A nanobody against a DUF5615 domain-containing protein

An isoleucine in the final strand of the target, a DUF5615 domain-containing protein from Bacteroidota, lay at the heart of this binding site, offering both a hydrophobic side chain and a backbone available for pairing. All structures and binding outcomes described here were computed by a structure prediction model, not measured.

Target sequence: MLLNMKLLFDENISYRIVKKIAEHFHDSAHVSNFGLIHADDQNVRTFAESNQFAIVTNDSDFNEMAMLYGFPPKIIWLQTGNLRTDDIARLLIKHKENIMSFSENKVNSVLIITI

Starting nanobody sequence: EVQLVESGGGLVQAGDSLRLSCTASGRTSSRGFVAWFRQAPGKEREFVSVIQASSGYTDYADSVRGRFSISADSAKNTVYLQMNSLKPEDTAVYYCAVGAVGFVNGGKDPDYYDHWGQGTQVTVSS

Structure prediction before any mutation:
């Protein structure tokens, strides 16, 4: 009850993910919900910071910005290769406790999840 | 089921070198993290070093930085910890561990590691 992390999914992850994880990560969204499809990564980062989202992505560009600017926003970097949306959802739910602990972490900006 | 077997421990004198090996069998993540932890009597298990072979990422505890070196041989599913300039305070049981989760510039929390080896004793006499 005490911890919740809102996830903002990058355009390269299907928007269908949001419903699949909603019971575990309340108030999560996809960039398409906010007209951020094709937005520059800096614009997505700024939006996530302002709206208290952690960004879920499968590419390195957000990690590079996290190294320069820190958090917020927190970054969840999926180093999984190509996964189906159901498998991504299952992976996030499997690591729910690690993700929630990461939301309170005051040192690390980027959590890496592998398969 | 992942199984990890450490080897290479032993009794040495201060200033000597040892190389520990951690060999994995069963299903392992090619992008996962392999770490060494150690535990001295009466102390908590502490981070020593971590490698993610897929990215080339490595990190070390400050107490071993410059003396220890971690490397991987992916063909043999083996991770090595080269320990140089050993000190009596390095005396511990050394454990290897694997996990699917890590941090950029992190990996020091044992709670992120899913499978652990049985440990190998390293004893450094003065």
């Amino acid at each position: 009850m005490l911890l919740n992390m809102k996830l903002l999914f990058d355009e390269n992850i299907s928007y269908r993910i949001v419903k699949k994880i909603a019971e575990h990560f309340h108030d999560s969204a996809h960039v398409s919900n906010f007209g951020l499809i094709h937005a520059d990564d800096q614009n997505v980062r700024t939006f996530a910071e302002s709206n208290q989202f952690a960004i879920v992505t499968n590419d390195s560009d957000f990690n590079e910005m996290a190294m320069l600017y820190g958090f917020p926003p927190k970054i969840i970097w999926l180093q999984t290769g190509n996964l189906r949306t159901d498998d991504i959802a299952r992976l996030l739910i499997k690591h729910k406790e690690n993700i929630m602990s990461f939301s309170e972490n005051k040192v690390n900006s980027v959590l890496i999840i592998t398969i | 089921e992942v199984q990890l077997v450490e080897s290479g421990g032993g009794l040495v004198q201060a200033g000597d070198s040892l190389r520990l090996s951690c060999t994995a069998s069963g299903r392992t993540s090619s992008r996962g993290f392999v770490a060494w932890f150690r535990q001295a009597p009466g102390k908590e298990r502490e981070f020593v070093s971590v490698i993610q072979a897929s990215s080339g990422y490595t990190d070390y505890a400050d107490s071993v930085r410059g003396r220890f070196s971690i490397s991987a041989d992916s063909a043999k599913n083996t991770v090595y910890l080269q320990m140089n300039s050993l000190k009596p305070e390095d005396t511990a049981v050394y454990y290897c561990a694997v996990g699917a989760v890590g941090f950029v510039n992190g990996g020091k929390d044992p709670d992120y590691y899913d499978h652990w080896g049985q440990g190998t004793q390293v004893t450094v006499s003065s």

Residues are numbered sequentially along each chain, not by an antibody scheme. The central isoleucine was target Ile112. The nanobody's CDR3 ran alongside it, with Ala100, Gly102 and Val104 forming backbone hydrogen bonds to target Thr114, Ile112 and Val110, respectively. CDR1 and CDR2 added contacts nearby. Each mutant was compared with the parent sequence, meaning the best design up to that point.

The G102R + G106T mutant showed reduced predicted binding. Both nanobody glycines lay in CDR3, where Gly102 paired with target Ile112 and Gly106 made no consistent contact. The mutant could not be placed reliably on the target. Added bulk or lost flexibility may have disturbed the loop, but neither change could be singled out.

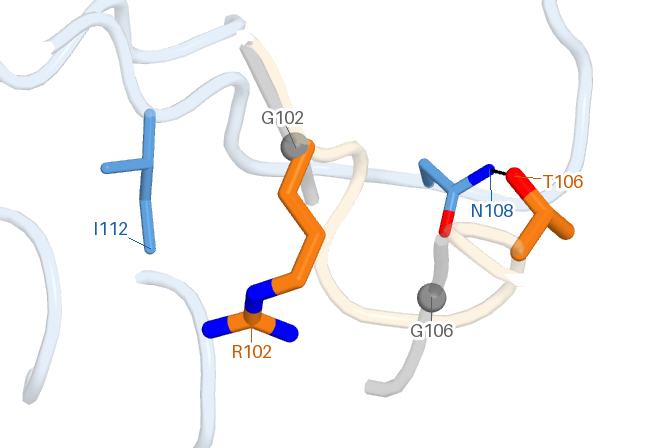
G102R + G106T near target Asn108 and Ile112, with old side chains in gray, new ones in orange and target residues in blue. Here and below, any dashes link polar atoms that lie close in one sampled model; the text counts only contacts that most of the models share.

For G102T + F103M, the prediction was weaker binding. Nanobody Phe103 had rested against target Phe102, Asn108 and Leu111. Methionine replaced its flat ring with a flexible chain, while threonine put a branched side chain into the paired strand. Either could explain why no dependable complex emerged.

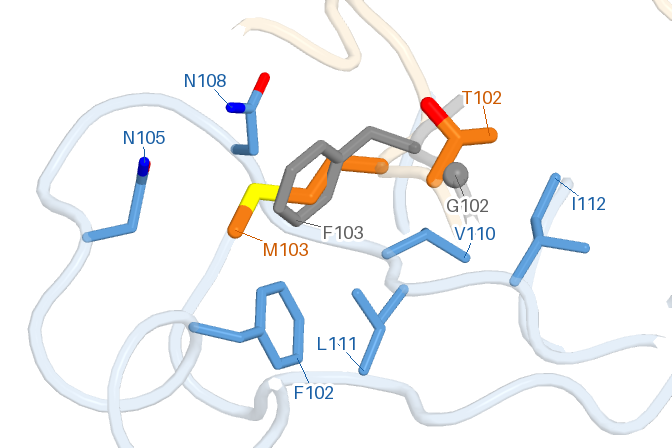
G102T + F103M with target Phe102, Asn108, Leu111 and Ile112.

Predicted affinity for G102Y + G106H went down. Both CDR3 glycines now carried rings, and the binding geometry became uncertain. Crowding beside target Ile112 was a plausible cause, although the histidine might also have contributed.

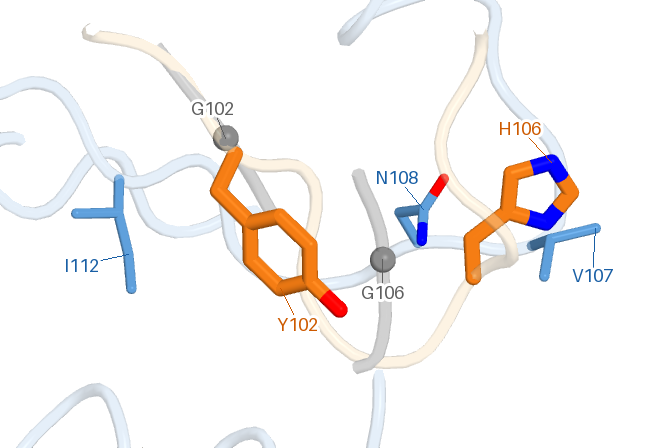
G102Y + G106H with target Val107, Asn108 and Ile112.

The model indicated impaired binding for S29A + Y112K. Alanine removed the CDR1 hydroxyl that bonded to the backbone of target Ile115, and lysine put a charge where the CDR3 tyrosine had leaned on target Asn98. With no trustworthy structure, the two effects could not be separated. The parent sequence was kept.

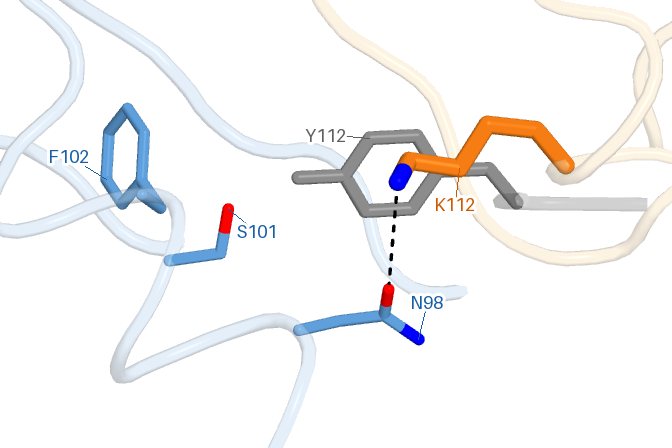
Y112K with target Asn98, Ser101 and Phe102.

The Q52L mutant showed reduced binding in the prediction. Gln52 of CDR2 had formed a hydrogen bond with target Gln79. Leucine is similar in size but cannot make that bond, and the mutant found no convincing position, suggesting that this polar contact helped orient the nanobody.

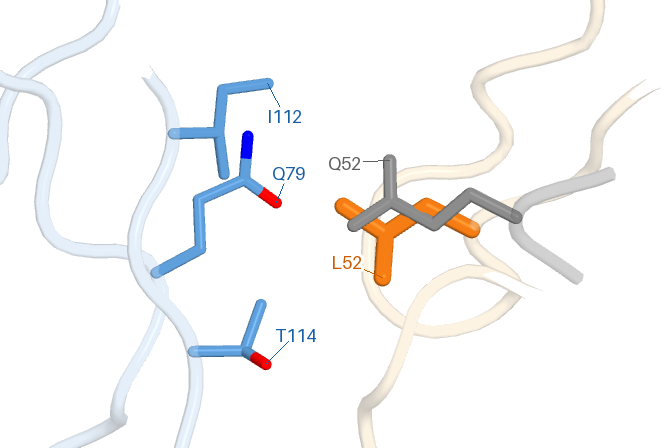
Q52L with target Gln79, Ile112 and Thr114.

F33V + F103I was predicted to weaken binding. Phe33 of CDR1 had covered target Ile112, while Phe103 of CDR3 met target Phe102 and Leu111. Both rings gave way to smaller, branched side chains, which probably covered less hydrophobic surface. The complex was left poorly defined.

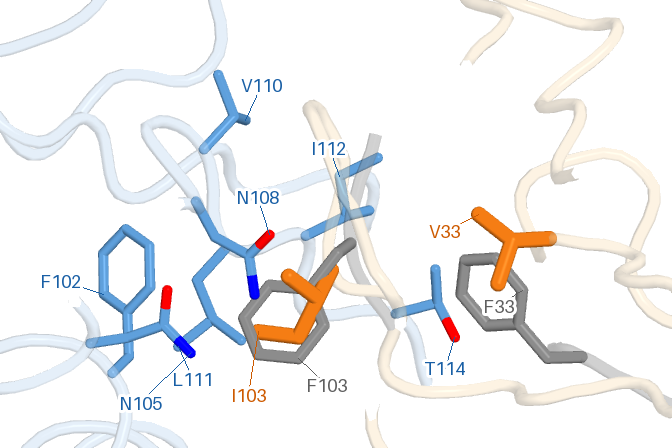
F33V + F103I with target Phe102, Leu111, Ile112 and Thr114.

Predicted affinity for G102L fell. Here the nanobody glycine opposite target Ile112 was changed alone, and no reliable arrangement resulted. A large side chain at this position was therefore enough to harm the prediction, perhaps because there was little room beside the paired strands.

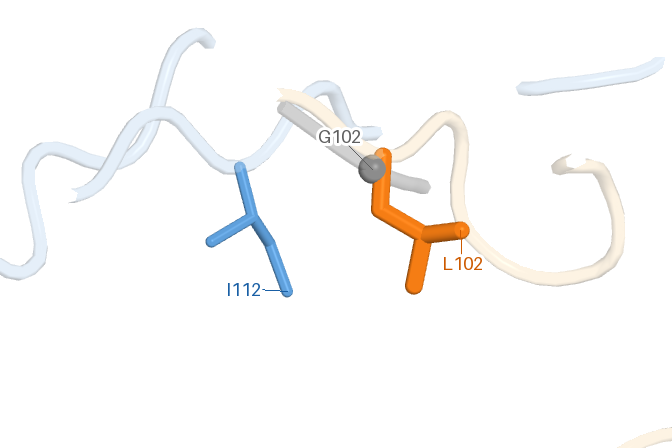
G102L beside target Ile112.

For G32D + F103L, the model returned impaired binding. Gly32 of CDR1 had only grazed target Thr114. Aspartate brought a charge close to that contact, and leucine removed the CDR3 ring that met target Phe102. The mutant's placement was uncertain, and either change might have been responsible.

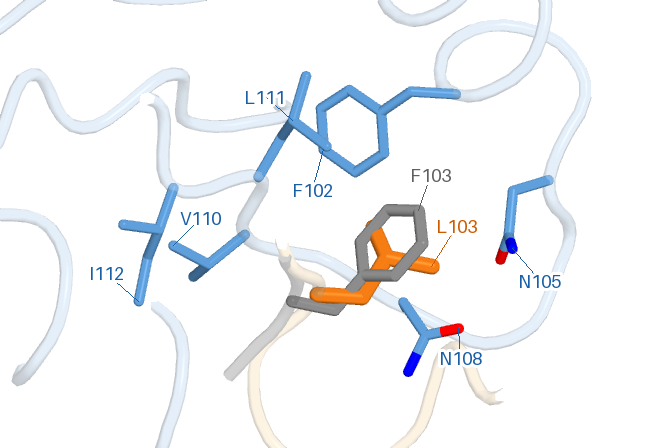
F103L with target Phe102, Asn108 and Leu111.

The F103I mutant showed weaker predicted binding. Without its CDR3 ring against target Phe102, Asn108 and Leu111, the nanobody again lacked a well-defined position. This single change suggested that hydrophobicity was insufficient and that the patch suited a broad aromatic face. The starting design remained the parent sequence.

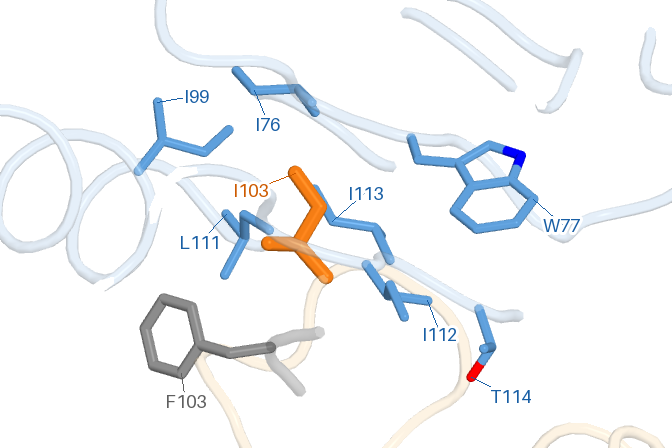
F103I laid onto the earlier design's pose, with target residues including Leu111, Ile112 and Ile113.

Y112I was predicted to enhance binding greatly. Nanobody Tyr112 had pressed against target Asn98, whereas the isoleucine only brushed it. The diminished contact did not itself explain the gain, but a compact side chain may have let CDR3 settle more comfortably. This mutant became the parent sequence.

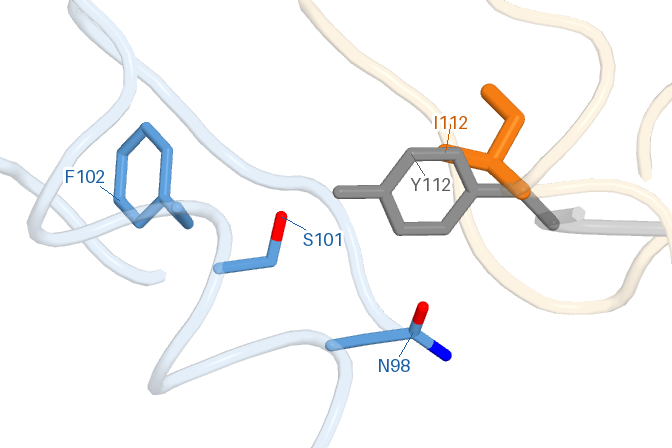
Y112I with target Asn98, Ser101 and Phe102.

Predicted affinity for I112F dropped sharply. An aromatic ring returned to the nanobody position that lightly touched target Asn98, and the complex could no longer be modelled with confidence. Phenylalanine lacks the hydroxyl of tyrosine, so the ring itself seemed to be the drawback of both. Isoleucine was retained.

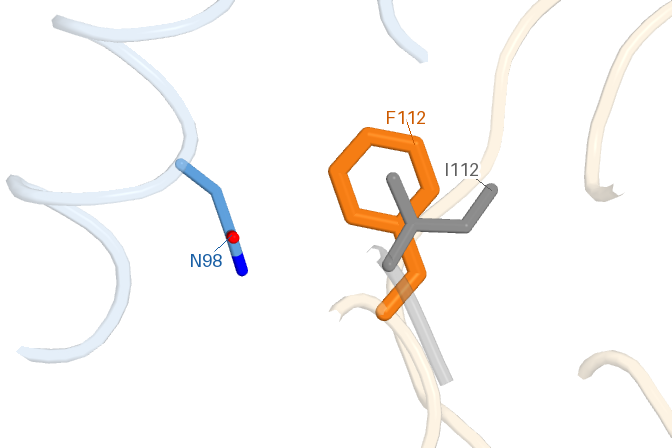
I112F beside target Asn98.

The model indicated impaired binding for G102L on this parent sequence. The leucine kept the backbone bond to target Ile112. Nanobody Phe33 gained contact with target Thr114, and Val104 a backbone hydrogen bond to target Asn108. However, nanobody Ser29 lost a hydrogen bond to target Thr114, and Val104 left target Trp77. The leucine was apparently accommodated by shifting its surroundings, and it was not kept.

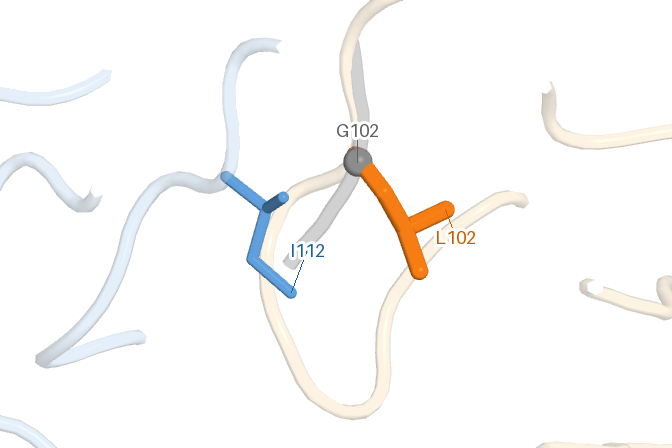
G102L opposite target Ile112.

The V104L mutant showed improved predicted binding. In the parent sequence, this CDR3 valine touched target Met67, Trp77, Val110 and Ile112. Leucine gave up Trp77 but reached target Asn63, keeping the other contacts and the backbone bond to Val110. Its extra length probably suited the space between the target's strand and helix. The change was carried forward.

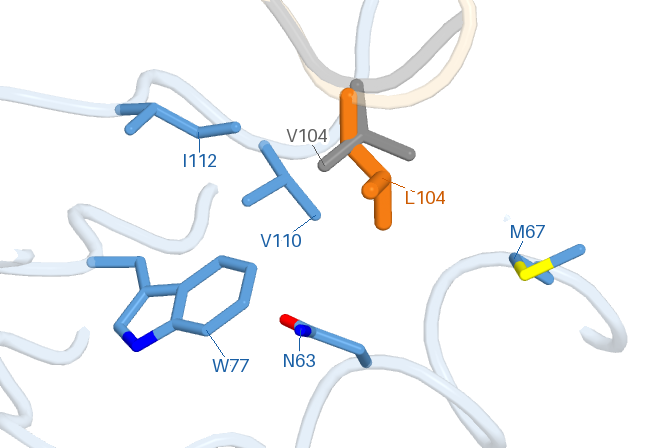
V104L with target Asn63, Met67, Trp77, Val110 and Ile112.

With Leu104 in place, G102L was predicted to weaken binding greatly. Pairing with target Ile112 survived, and the Phe33 contact with target Thr114 reappeared, as did the backbone bond from nanobody position 104 to target Asn108. Yet Leu104 lost target Asn63 and Ile112, and Ser29 again lost its bond to target Thr114. The added bulk seemed to displace its neighbour in CDR3, so the parent sequence stood.

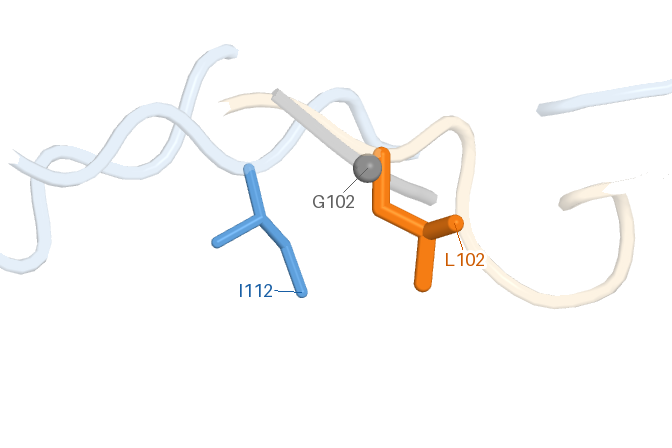
G102L next to target Ile112.

Predicted affinity for V101L + G106L went down steeply. Nanobody Val101 had fitted against target His95, Leu111 and Ile113, and leucine traded the Leu111 contact for Asn98. Nanobody position 106 only skimmed target Asn108, before and after. A poorer fit at 101 or a stiffer loop at 106 was possible, but these modest contact differences did not settle the cause.

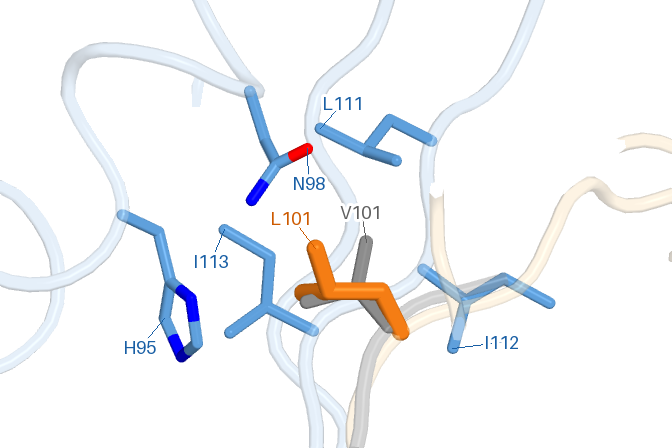
V101L with target His95, Asn98, Leu111 and Ile113.

For G102S + L104E, the model returned improved binding. The small serine preserved pairing with target Ile112. Glutamate gave up the leucine's contacts with target Asn63 and Ile112, kept Met67 and Val110, and lay along Asn108 and Ser109. It retained the strand pairing and added hydrogen bonds to the backbone of target Ser109 and Val110, where amide groups can satisfy a carboxylate.

Elsewhere, nanobody Ser30 and Arg31 gained backbone bonds to target Ile115, and Arg31 reached target Thr80, while Val101 lost target Leu111. The new polar contacts plausibly outweighed the lost hydrophobic ones, although neither change was tested alone. Both were kept.

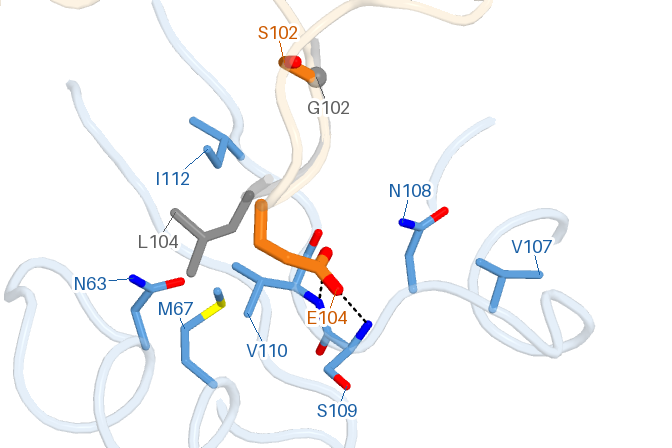
G102S + L104E with target Met67, Asn108, Ser109, Val110 and Ile112.

This mutant was the best design overall. It differed from the start by G102S + V104E + Y112I, and was predicted to bind far better, with a confidently modelled interface.

Final nanobody sequence: EVQLVESGGGLVQAGDSLRLSCTASGRTSSRGFVAWFRQAPGKEREFVSVIQASSGYTDYADSVRGRFSISADSAKNTVYLQMNSLKPEDTAVYYCAVGAVSFENGGKDPDIYDHWGQGTQVTVSS

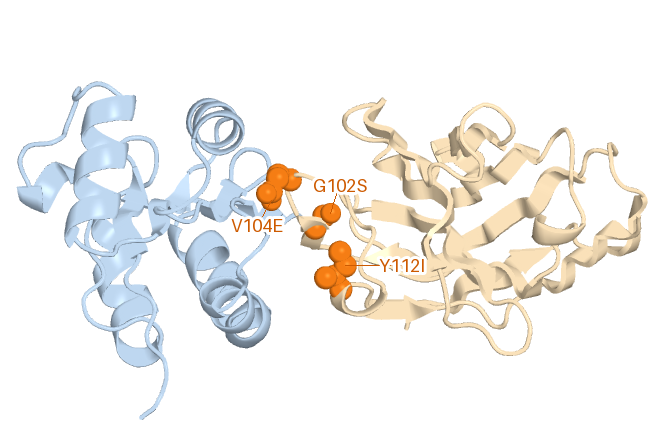
The whole final complex, with the target in pale blue, the nanobody in pale orange and side chains that differ from the start as orange spheres.

The predictions favored a binder whose positions 100, 102 and 104 paired with the target's final strand, with CDR1 holding the terminal Ile115. Binder position 102 suited a small residue, glycine or serine alongside Glu104, and every mutant with something larger there fared worse. Position 103 favored phenylalanine against target Phe102 and Leu111. Position 104 accepted leucine reaching toward the helix or, together with Ser102, glutamate bonding to the target backbone. Position 112 favored compact isoleucine over an aromatic ring, and position 52 favored polar glutamine over leucine opposite target Gln79. Binder Ser29, Gly32, Phe33, Val101 and Gly106 were best left alone, although the evidence for each came only from combined changes.